# Edits to a minibinder against a Triticum GRF-type domain-containing protein

The target was a GRF-type domain-containing protein from Triticum.

Target sequence: MASASSSSSHRSPRSMAFSGQSPVPYREPPMAYSPEKVCHCKVKAPRWISWSIANPGRRYYNCSQSLGYDCGYFKWHDDPLDKFVSTLLGDLRDVVNRLKTEVRKLKTEKS

Starting binder sequence: QNPLAIFLREFAAELKLYLKKIREADVSPEAFRRISSEYRQIGKIFERLLKNAGLSPEDAEEAAEAFTEMRESYREYREDFEEAAAQ

Computed backbone of the complex, before any changes:
Amino acid sequence: MASASSSSSHRSPRSMAFSGQSPVPYREPPMAYSPEKVCHCKVKAPRWISWSIANPGRRYYNCSQSLGYDCGYFKWHDDPLDKFVSTLLGDLRDVVNRLKTEVRKLKTEKS
Amino acid sequence: QNPLAIFLREFAAELKLYLKKIREADVSPEAFRRISSEYRQIGKIFERLLKNAGLSPEDAEEAAEAFTEMRESYREYREDFEEAAAQ
């Protein structure tokens, strides 16, 4: 019998999209886009912006969990960004998030 | 449809908002130096993105305008801070 142990990667497409504090307010509601994409639940999938290390600024869809569970749907909207642009955008995210942390500390120290 | 142009304008607007918060916090000279360093670094990254990201002329102009407004707000804050420190 062929060995079944798959090369199960711990880095799923979803994990490459997640993490990272958003540097800007989300201006587009996740459901406002068109045309609609549906998740495995047959419900419109929300569209988000990744600010992860690997995919800053890259939009993706996932499960809305409208039925009370995560069906596991995930799909990138955008192709991978040009590496030069992606690196700069990631640097910008990092500096802006660092600045936000600095400001938050100031409010805590003053109050 | 180019999300980068949108992000750049949103970044500039957010940074202007944070200048108002920083001004209201009346920060120490040490905090001012760290914050000023961050704004200078942000400016360099913005300039490189505007020059090299392949934006349409219209998108680049809109992003550059937002960036200029942010820089002007930063300059005003820096000047006010330095004037107060000299008194």

All structures and outcomes were computed, and none was measured in a laboratory.

## Q1K

The binder's N-terminal Q1 only grazed target R59. The prediction was that Q1K left binding about unchanged, so the starting design remained the reference, the best design so far. The lysine made no lasting contact, and there was probably little here to lose.

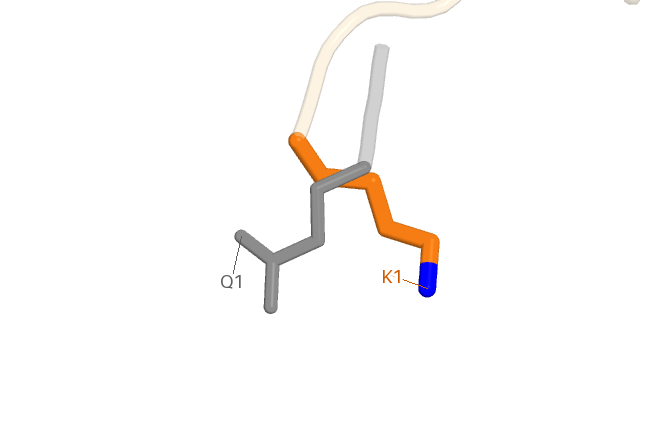
Q1K, with the old side chain gray and the new one orange; target residues, blue in other close-ups, are too distant to appear. Dashes in these pictures mark polar contacts in a single prediction; the description keeps to bonds found in a majority of the models.

## E10D

E10, in the binder's first helix, lay against target V24 and formed a salt bridge with target R27. Predicted affinity after E10D improved, and this mutant became the reference. Aspartate gave up V24 but kept the bridge, so the shorter side chain may have held its charge more favorably beside the arginine.

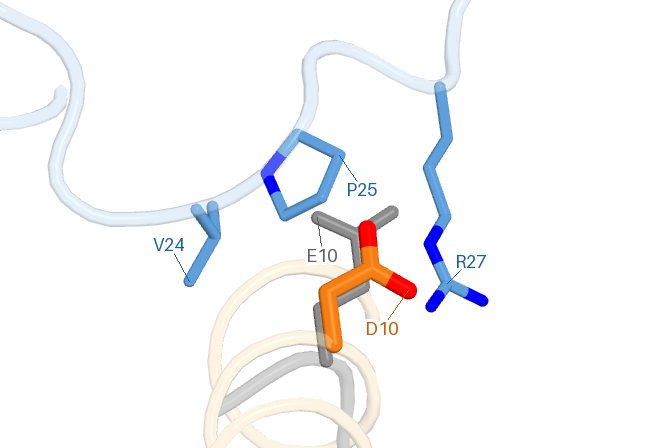
E10D beside target V24, P25 and R27.

## L15M/Y18E/Q41R

In the first helix, L15 brushed target V96 and L99, and Y18 rested on target K100 and V103. Q41, in the second, touched target V95. Carrying these edits, the binder was predicted to bind far worse than the reference. M15 met V96, but E18 kept only faint contacts and R41 sat near the like-charged target R98. Binder F7 also lost target I49 and G57, and binder F11 lost target W51. Poorer aromatic packing and repulsion were both plausible causes.

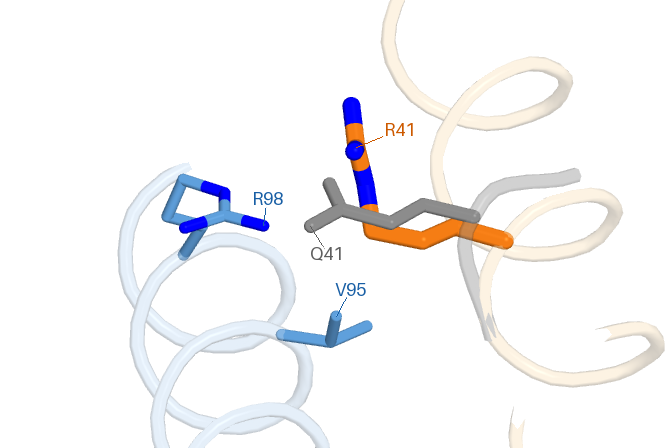
Q41R with target V95 and R98.

## E38S

E38, in the second helix, contacted target V95 and L99 and paired with target R98. The computed consequence of E38S was weakened binding. Serine scarcely reached the hydrophobic residues and could not form the salt bridge, which probably explained the decline. The bridge from binder D10 to target R27 also disappeared.

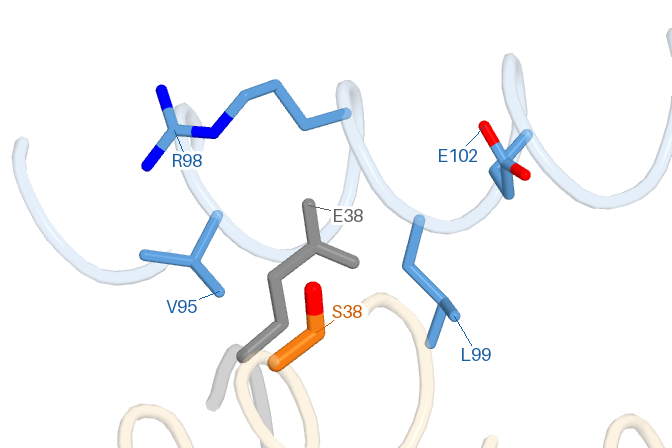
E38S among target V95, R98, L99 and E102.

## F7V/Y18R/L49V

F7, in the first helix, sat against target I49, W51 and G57, and Y18 against target K100 and V103. L49, in the second, touched target V85 and L88. This mutant was worth a look because it impaired predicted binding. V7 no longer reached G57, R18 lost V103 and V49 lost V85, while salt bridges to target R27 and K100 broke. Thinner packing may have been responsible, though no edit could be singled out.

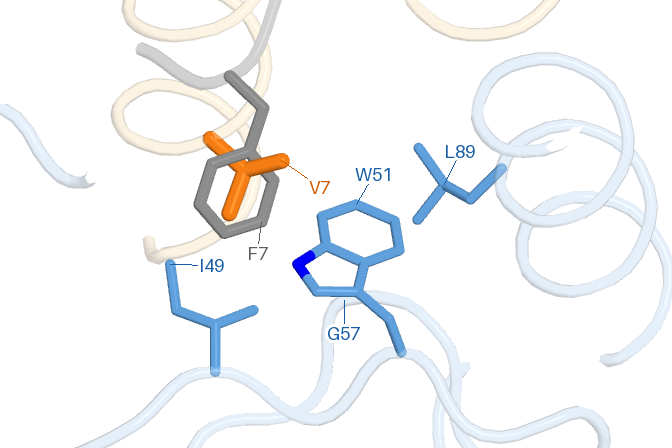
F7V with target I49, W51, G57 and L89.

## A25V/E38L/Q41T

A25, late in the first helix, touched target L106. E38 contacted target V95, L99 and R98, and Q41 also met V95. For this mutant, modelled binding persisted about unchanged, and the edits were not kept. V25 and T41 retained their partners, while L38 lay against V95, R98 and L99. Hydrophobic contact may have replaced the salt bridge, something serine could not offer.

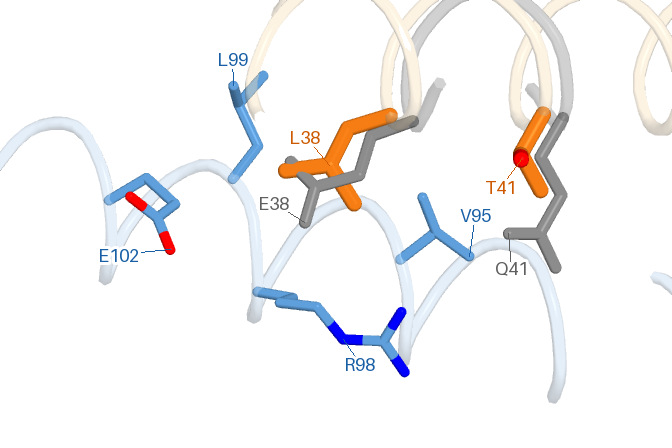
E38L/Q41T facing target V95, R98, L99 and E102.

## F7V/E14Q/L49Q

F7 contacted target I49, W51 and G57, and L49 target V85 and L88. E14, in the first helix, lay by target V24 and P25 and bridged to target K100. The prediction was that these edits left binding much the same, and the reference stood. V7 kept only W51 and Q14 lost the bridge, but Q49 hydrogen-bonded to target D91 and the L88 backbone. Those bonds perhaps offset the losses.

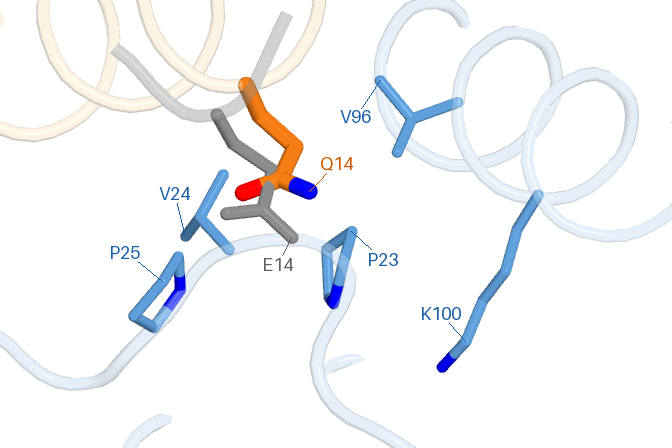
E14Q near target P23, V24, P25, V96 and K100.

## L15M/Y18K/R48A

L15 skimmed target V96 and L99, Y18 leaned on target K100 and V103, and second-helix R48 touched target L88. Predicted affinity after these edits was sharply reduced. M15 settled against V96 and A48 kept L88, but K18 lost V103. Binder F7 and F11 shed the same contacts as in L15M/Y18E/Q41R, hinting that methionine, the missing tyrosine or both had unseated the first helix.

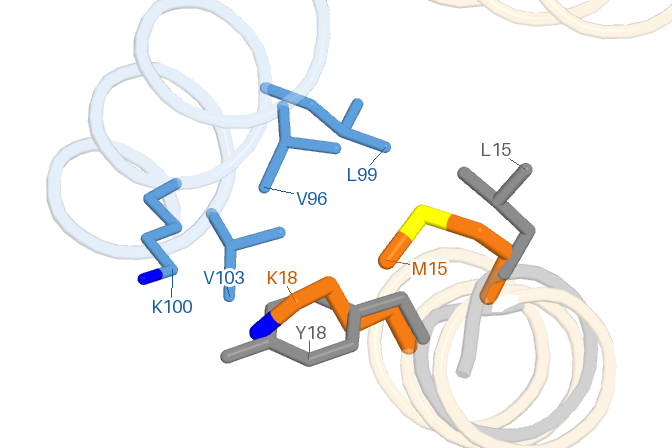
L15M/Y18K with target V96, L99, K100 and V103.

## D10Q

D10 formed a salt bridge with target R27. Carrying D10Q, the binder was expected to bind worse than the reference. Glutamine touched target V24 and R27 without an ionic pair, and binder E14 lost its bridge to target K100. Negative charge therefore seemed more useful here than added contact.

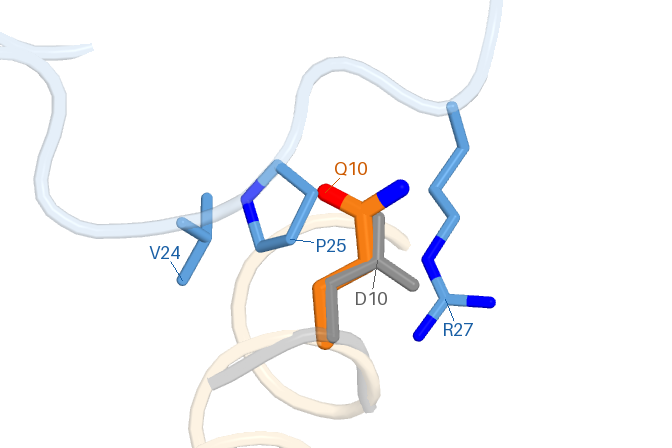
D10Q beside target V24, P25 and R27.

## R34Q

R34, in the second helix, was paired with target E102. The predicted consequence of R34Q was weakened binding. Neutral glutamine hardly reached E102, and binder E14 again parted from target K100. The lost charge pairing was the likeliest cause.

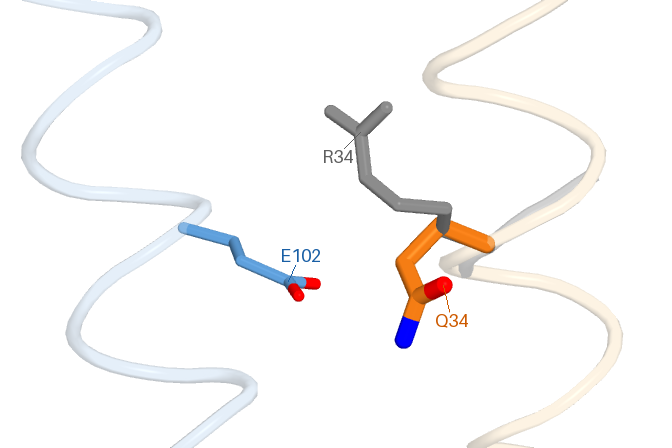
R34Q opposite target E102.

## E38D

E38 rested on target V95 and L99 and bridged to target R98. E38D was of interest because it did not appreciably move predicted binding; the reference kept glutamate. Aspartate lost L99 but held V95 and the salt bridge, which apparently sufficed.

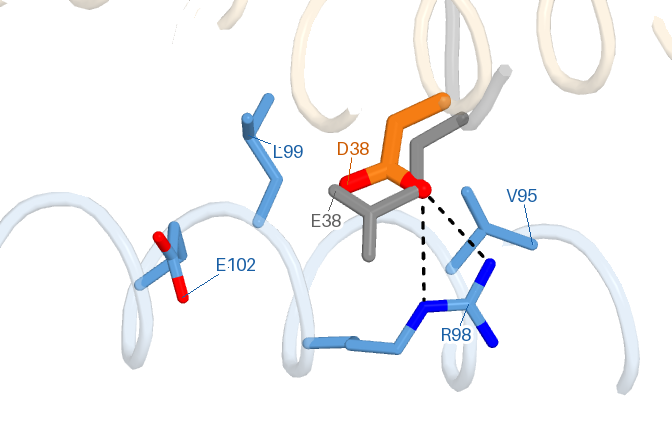
E38D among target V95, R98, L99 and E102.

## R9L/A13D/K21E

Along the first helix, R9 had no stable partner, A13 grazed target R27, and K21 grazed target V103. For this mutant, modelled binding improved, and it became the reference, with E10D retained. L9 lay against R27 and made a backbone hydrogen bond to it, while D13 added a salt bridge there. E21 met V103 and bridged to target K107, although binder E14 lost target K100. Removing positive charges and adding acids probably suited this basic surface, but the edits were not tested separately.

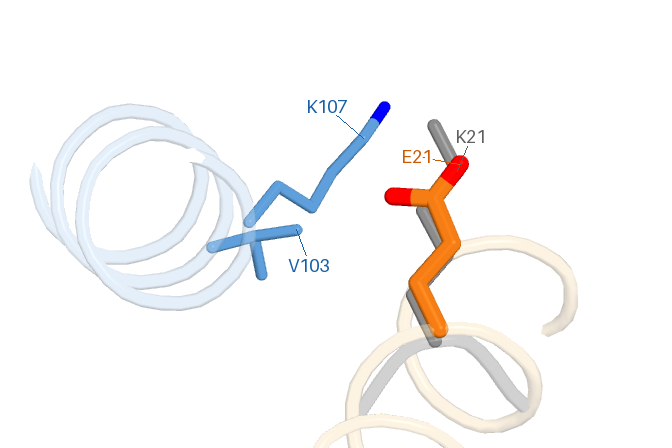
K21E with target V103 and K107.

## I35R

I35, in the second helix, made hydrophobic contact with target L99. The prediction was that I35R greatly weakened binding. Arginine left L99 and paired with target E102, while binder R34 lost its own bridge to E102 and binder Q41 its hydrogen bond to target R98. The edit seemingly sacrificed packing merely to exchange one salt bridge for another.

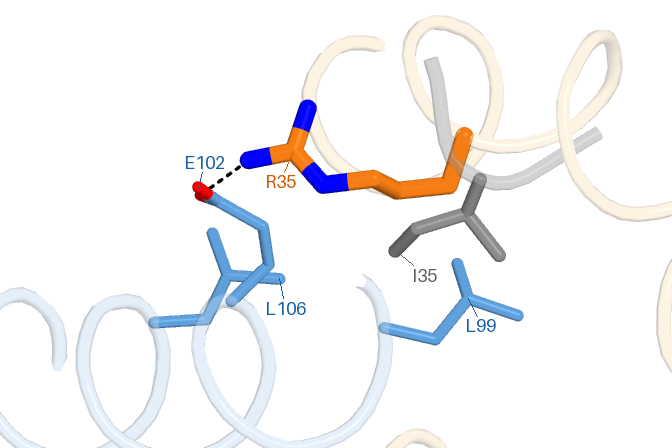
I35R near target L99, E102 and L106.

## L15M/Y39F/Q41R

L15 lightly touched target V96 and L99, and second-helix Y39 rested on L99. Q41 met target V95 and hydrogen-bonded to target R98. Computed affinity after these edits was greatly reduced. M15 contacted V96 and F39 kept L99, but R41 replaced the hydrogen bond with a positive charge near R98. Binder Y18 and F46 lost target L99 and L92, respectively. Repulsion or crowding could have contributed; every mutant containing L15M or Q41R fared far worse, but neither edit was tried alone.

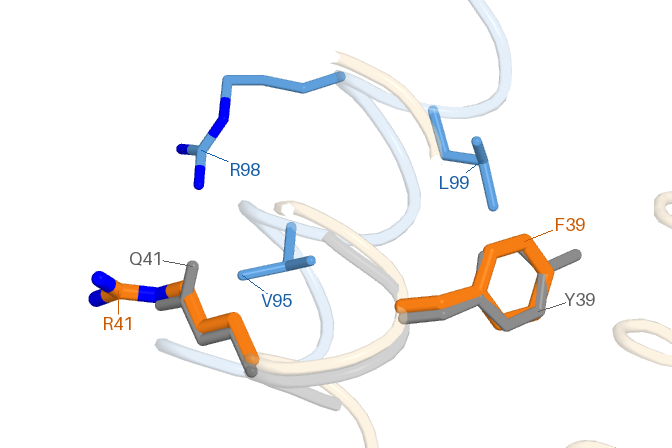
Y39F/Q41R facing target V95, R98 and L99.

## L9F/D10L/A53G

L9 and D10 both engaged target R27, while A53, in a loop, brushed target V85. Carrying these edits, the binder was predicted to bind worse than the reference. F9 found no steady partner, L10 touched only target V24, and G53 stayed peripheral. The weaker hold on R27 was a likely cause, consistent with D10Q.

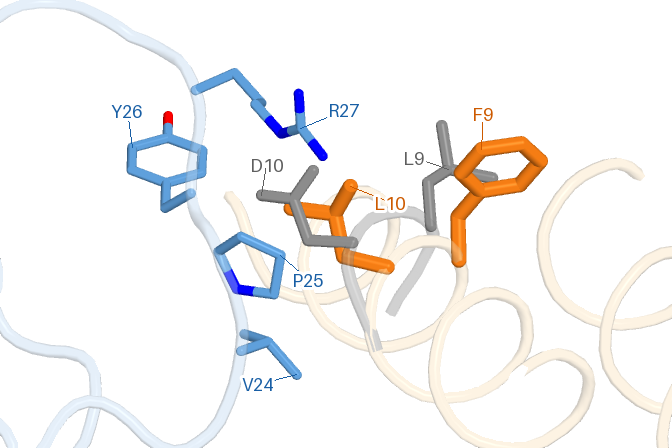
L9F/D10L beside target V24, P25, Y26 and R27.

## F11L/A25I/N52F

F11, in the first helix, nestled among target P23, V24, W51, L92 and V96. A25 touched target L106 and made a backbone hydrogen bond to target K110, and second-helix N52 met target F84. The modelled consequence was weakened binding. I25 lay against target L106, K107 and K110 without that bond, and F52 kept F84. L11 lost P23 and W51, and binder F7 left target I49 and G57 for residues around position 11, suggesting that leucine underfilled the pocket.

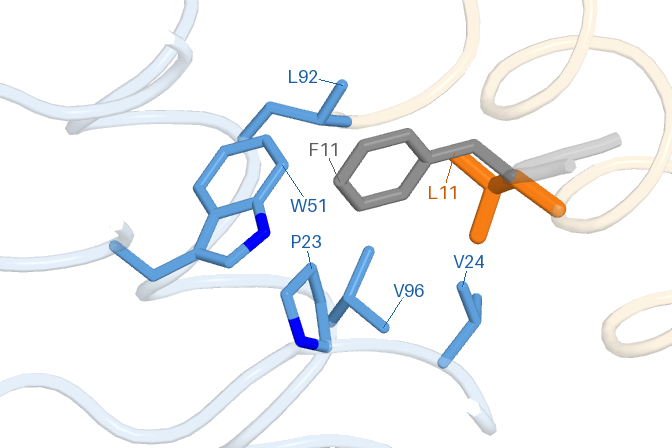
F11L among target P23, V24, W51, L92 and V96.

## F7T/D10E/A53L

F7 covered target I49, W51 and G57, D10 bridged to target R27, and A53 skimmed target V85. This mutant merited a look because predicted binding hardly moved; it was not carried forward. T7 kept only W51. E10 touched target Y26 and exchanged the salt bridge for a hydrogen bond to the R27 backbone, while L53 closed onto V85. Gains and losses may have balanced.

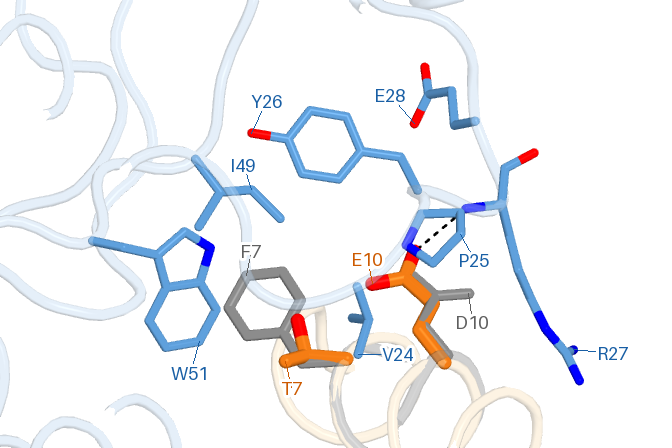
F7T/D10E with nearby target residues including Y26, R27, I49 and W51.

## I6G

I6, in the first helix, leaned on target R27. For I6G, predicted binding persisted about unchanged, and the reference stood. Glycine lost that contact, while binder Q1 gained a backbone hydrogen bond to target R59. The isoleucine appeared dispensable.

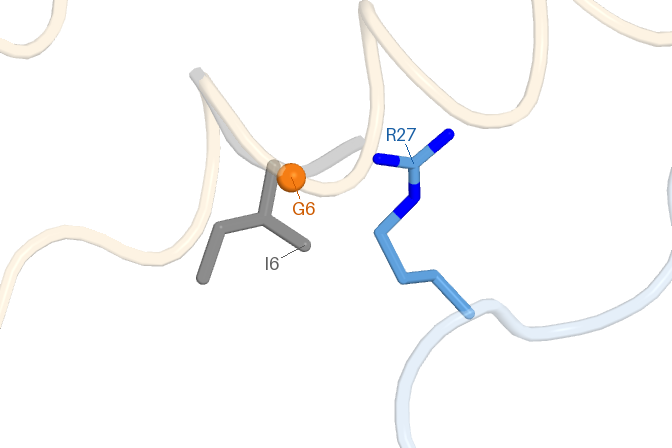
I6G next to target R27.

## The final design and what the target wants

The best design carried R9L/D10 acid shortening together with the other retained edits, in full R9L/E10D/A13D/K21E. It had a confidently modelled interface and was predicted to bind far better than the start.

Final sequence: QNPLAIFLLDFADELKLYLKEIREADVSPEAFRRISSEYRQIGKIFERLLKNAGLSPEDAEEAAEAFTEMRESYREYREDFEEAAAQ

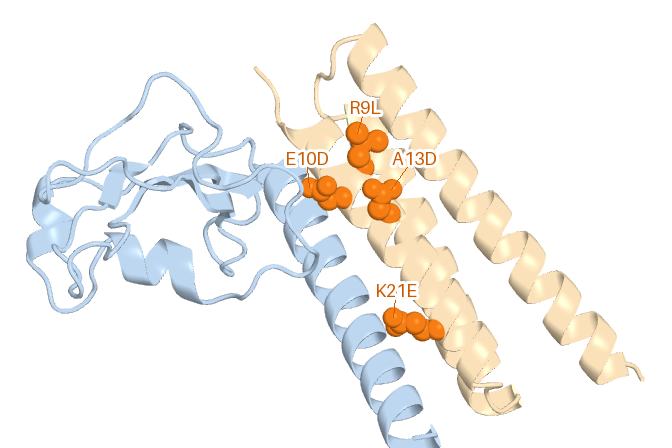
The final complex, with the target pale blue, the binder pale orange and side chains that differ from the start as orange spheres.

The predictions favored a hydrophobic binder face laid along the target's helix. Isoleucine at binder position 35, against target L99, had the most direct support. Aromatic binder residues F11 and Y18 also seemed preferred, although they were changed only in combinations. Binder I42, I45 and F46 gathered around target L92 but went untested, while positions 6, 7 and 49 tolerated change in some settings.

Around that face, the predictions favored complementary charges: aspartate at binder position 10 for target R27, arginine at 34 for target E102 and, as a group, leucine at 9 with acids at 13 and 21 for target R27 and K107. Binder position 38 accepted either acid, or leucine in one combination, but not serine. The predictions argued against arginine at 35 and against neutralizing 10 or 34. With less certain attribution, they also disfavored methionine at 15, charged residues at 18, and arginine at 41 beside target R98.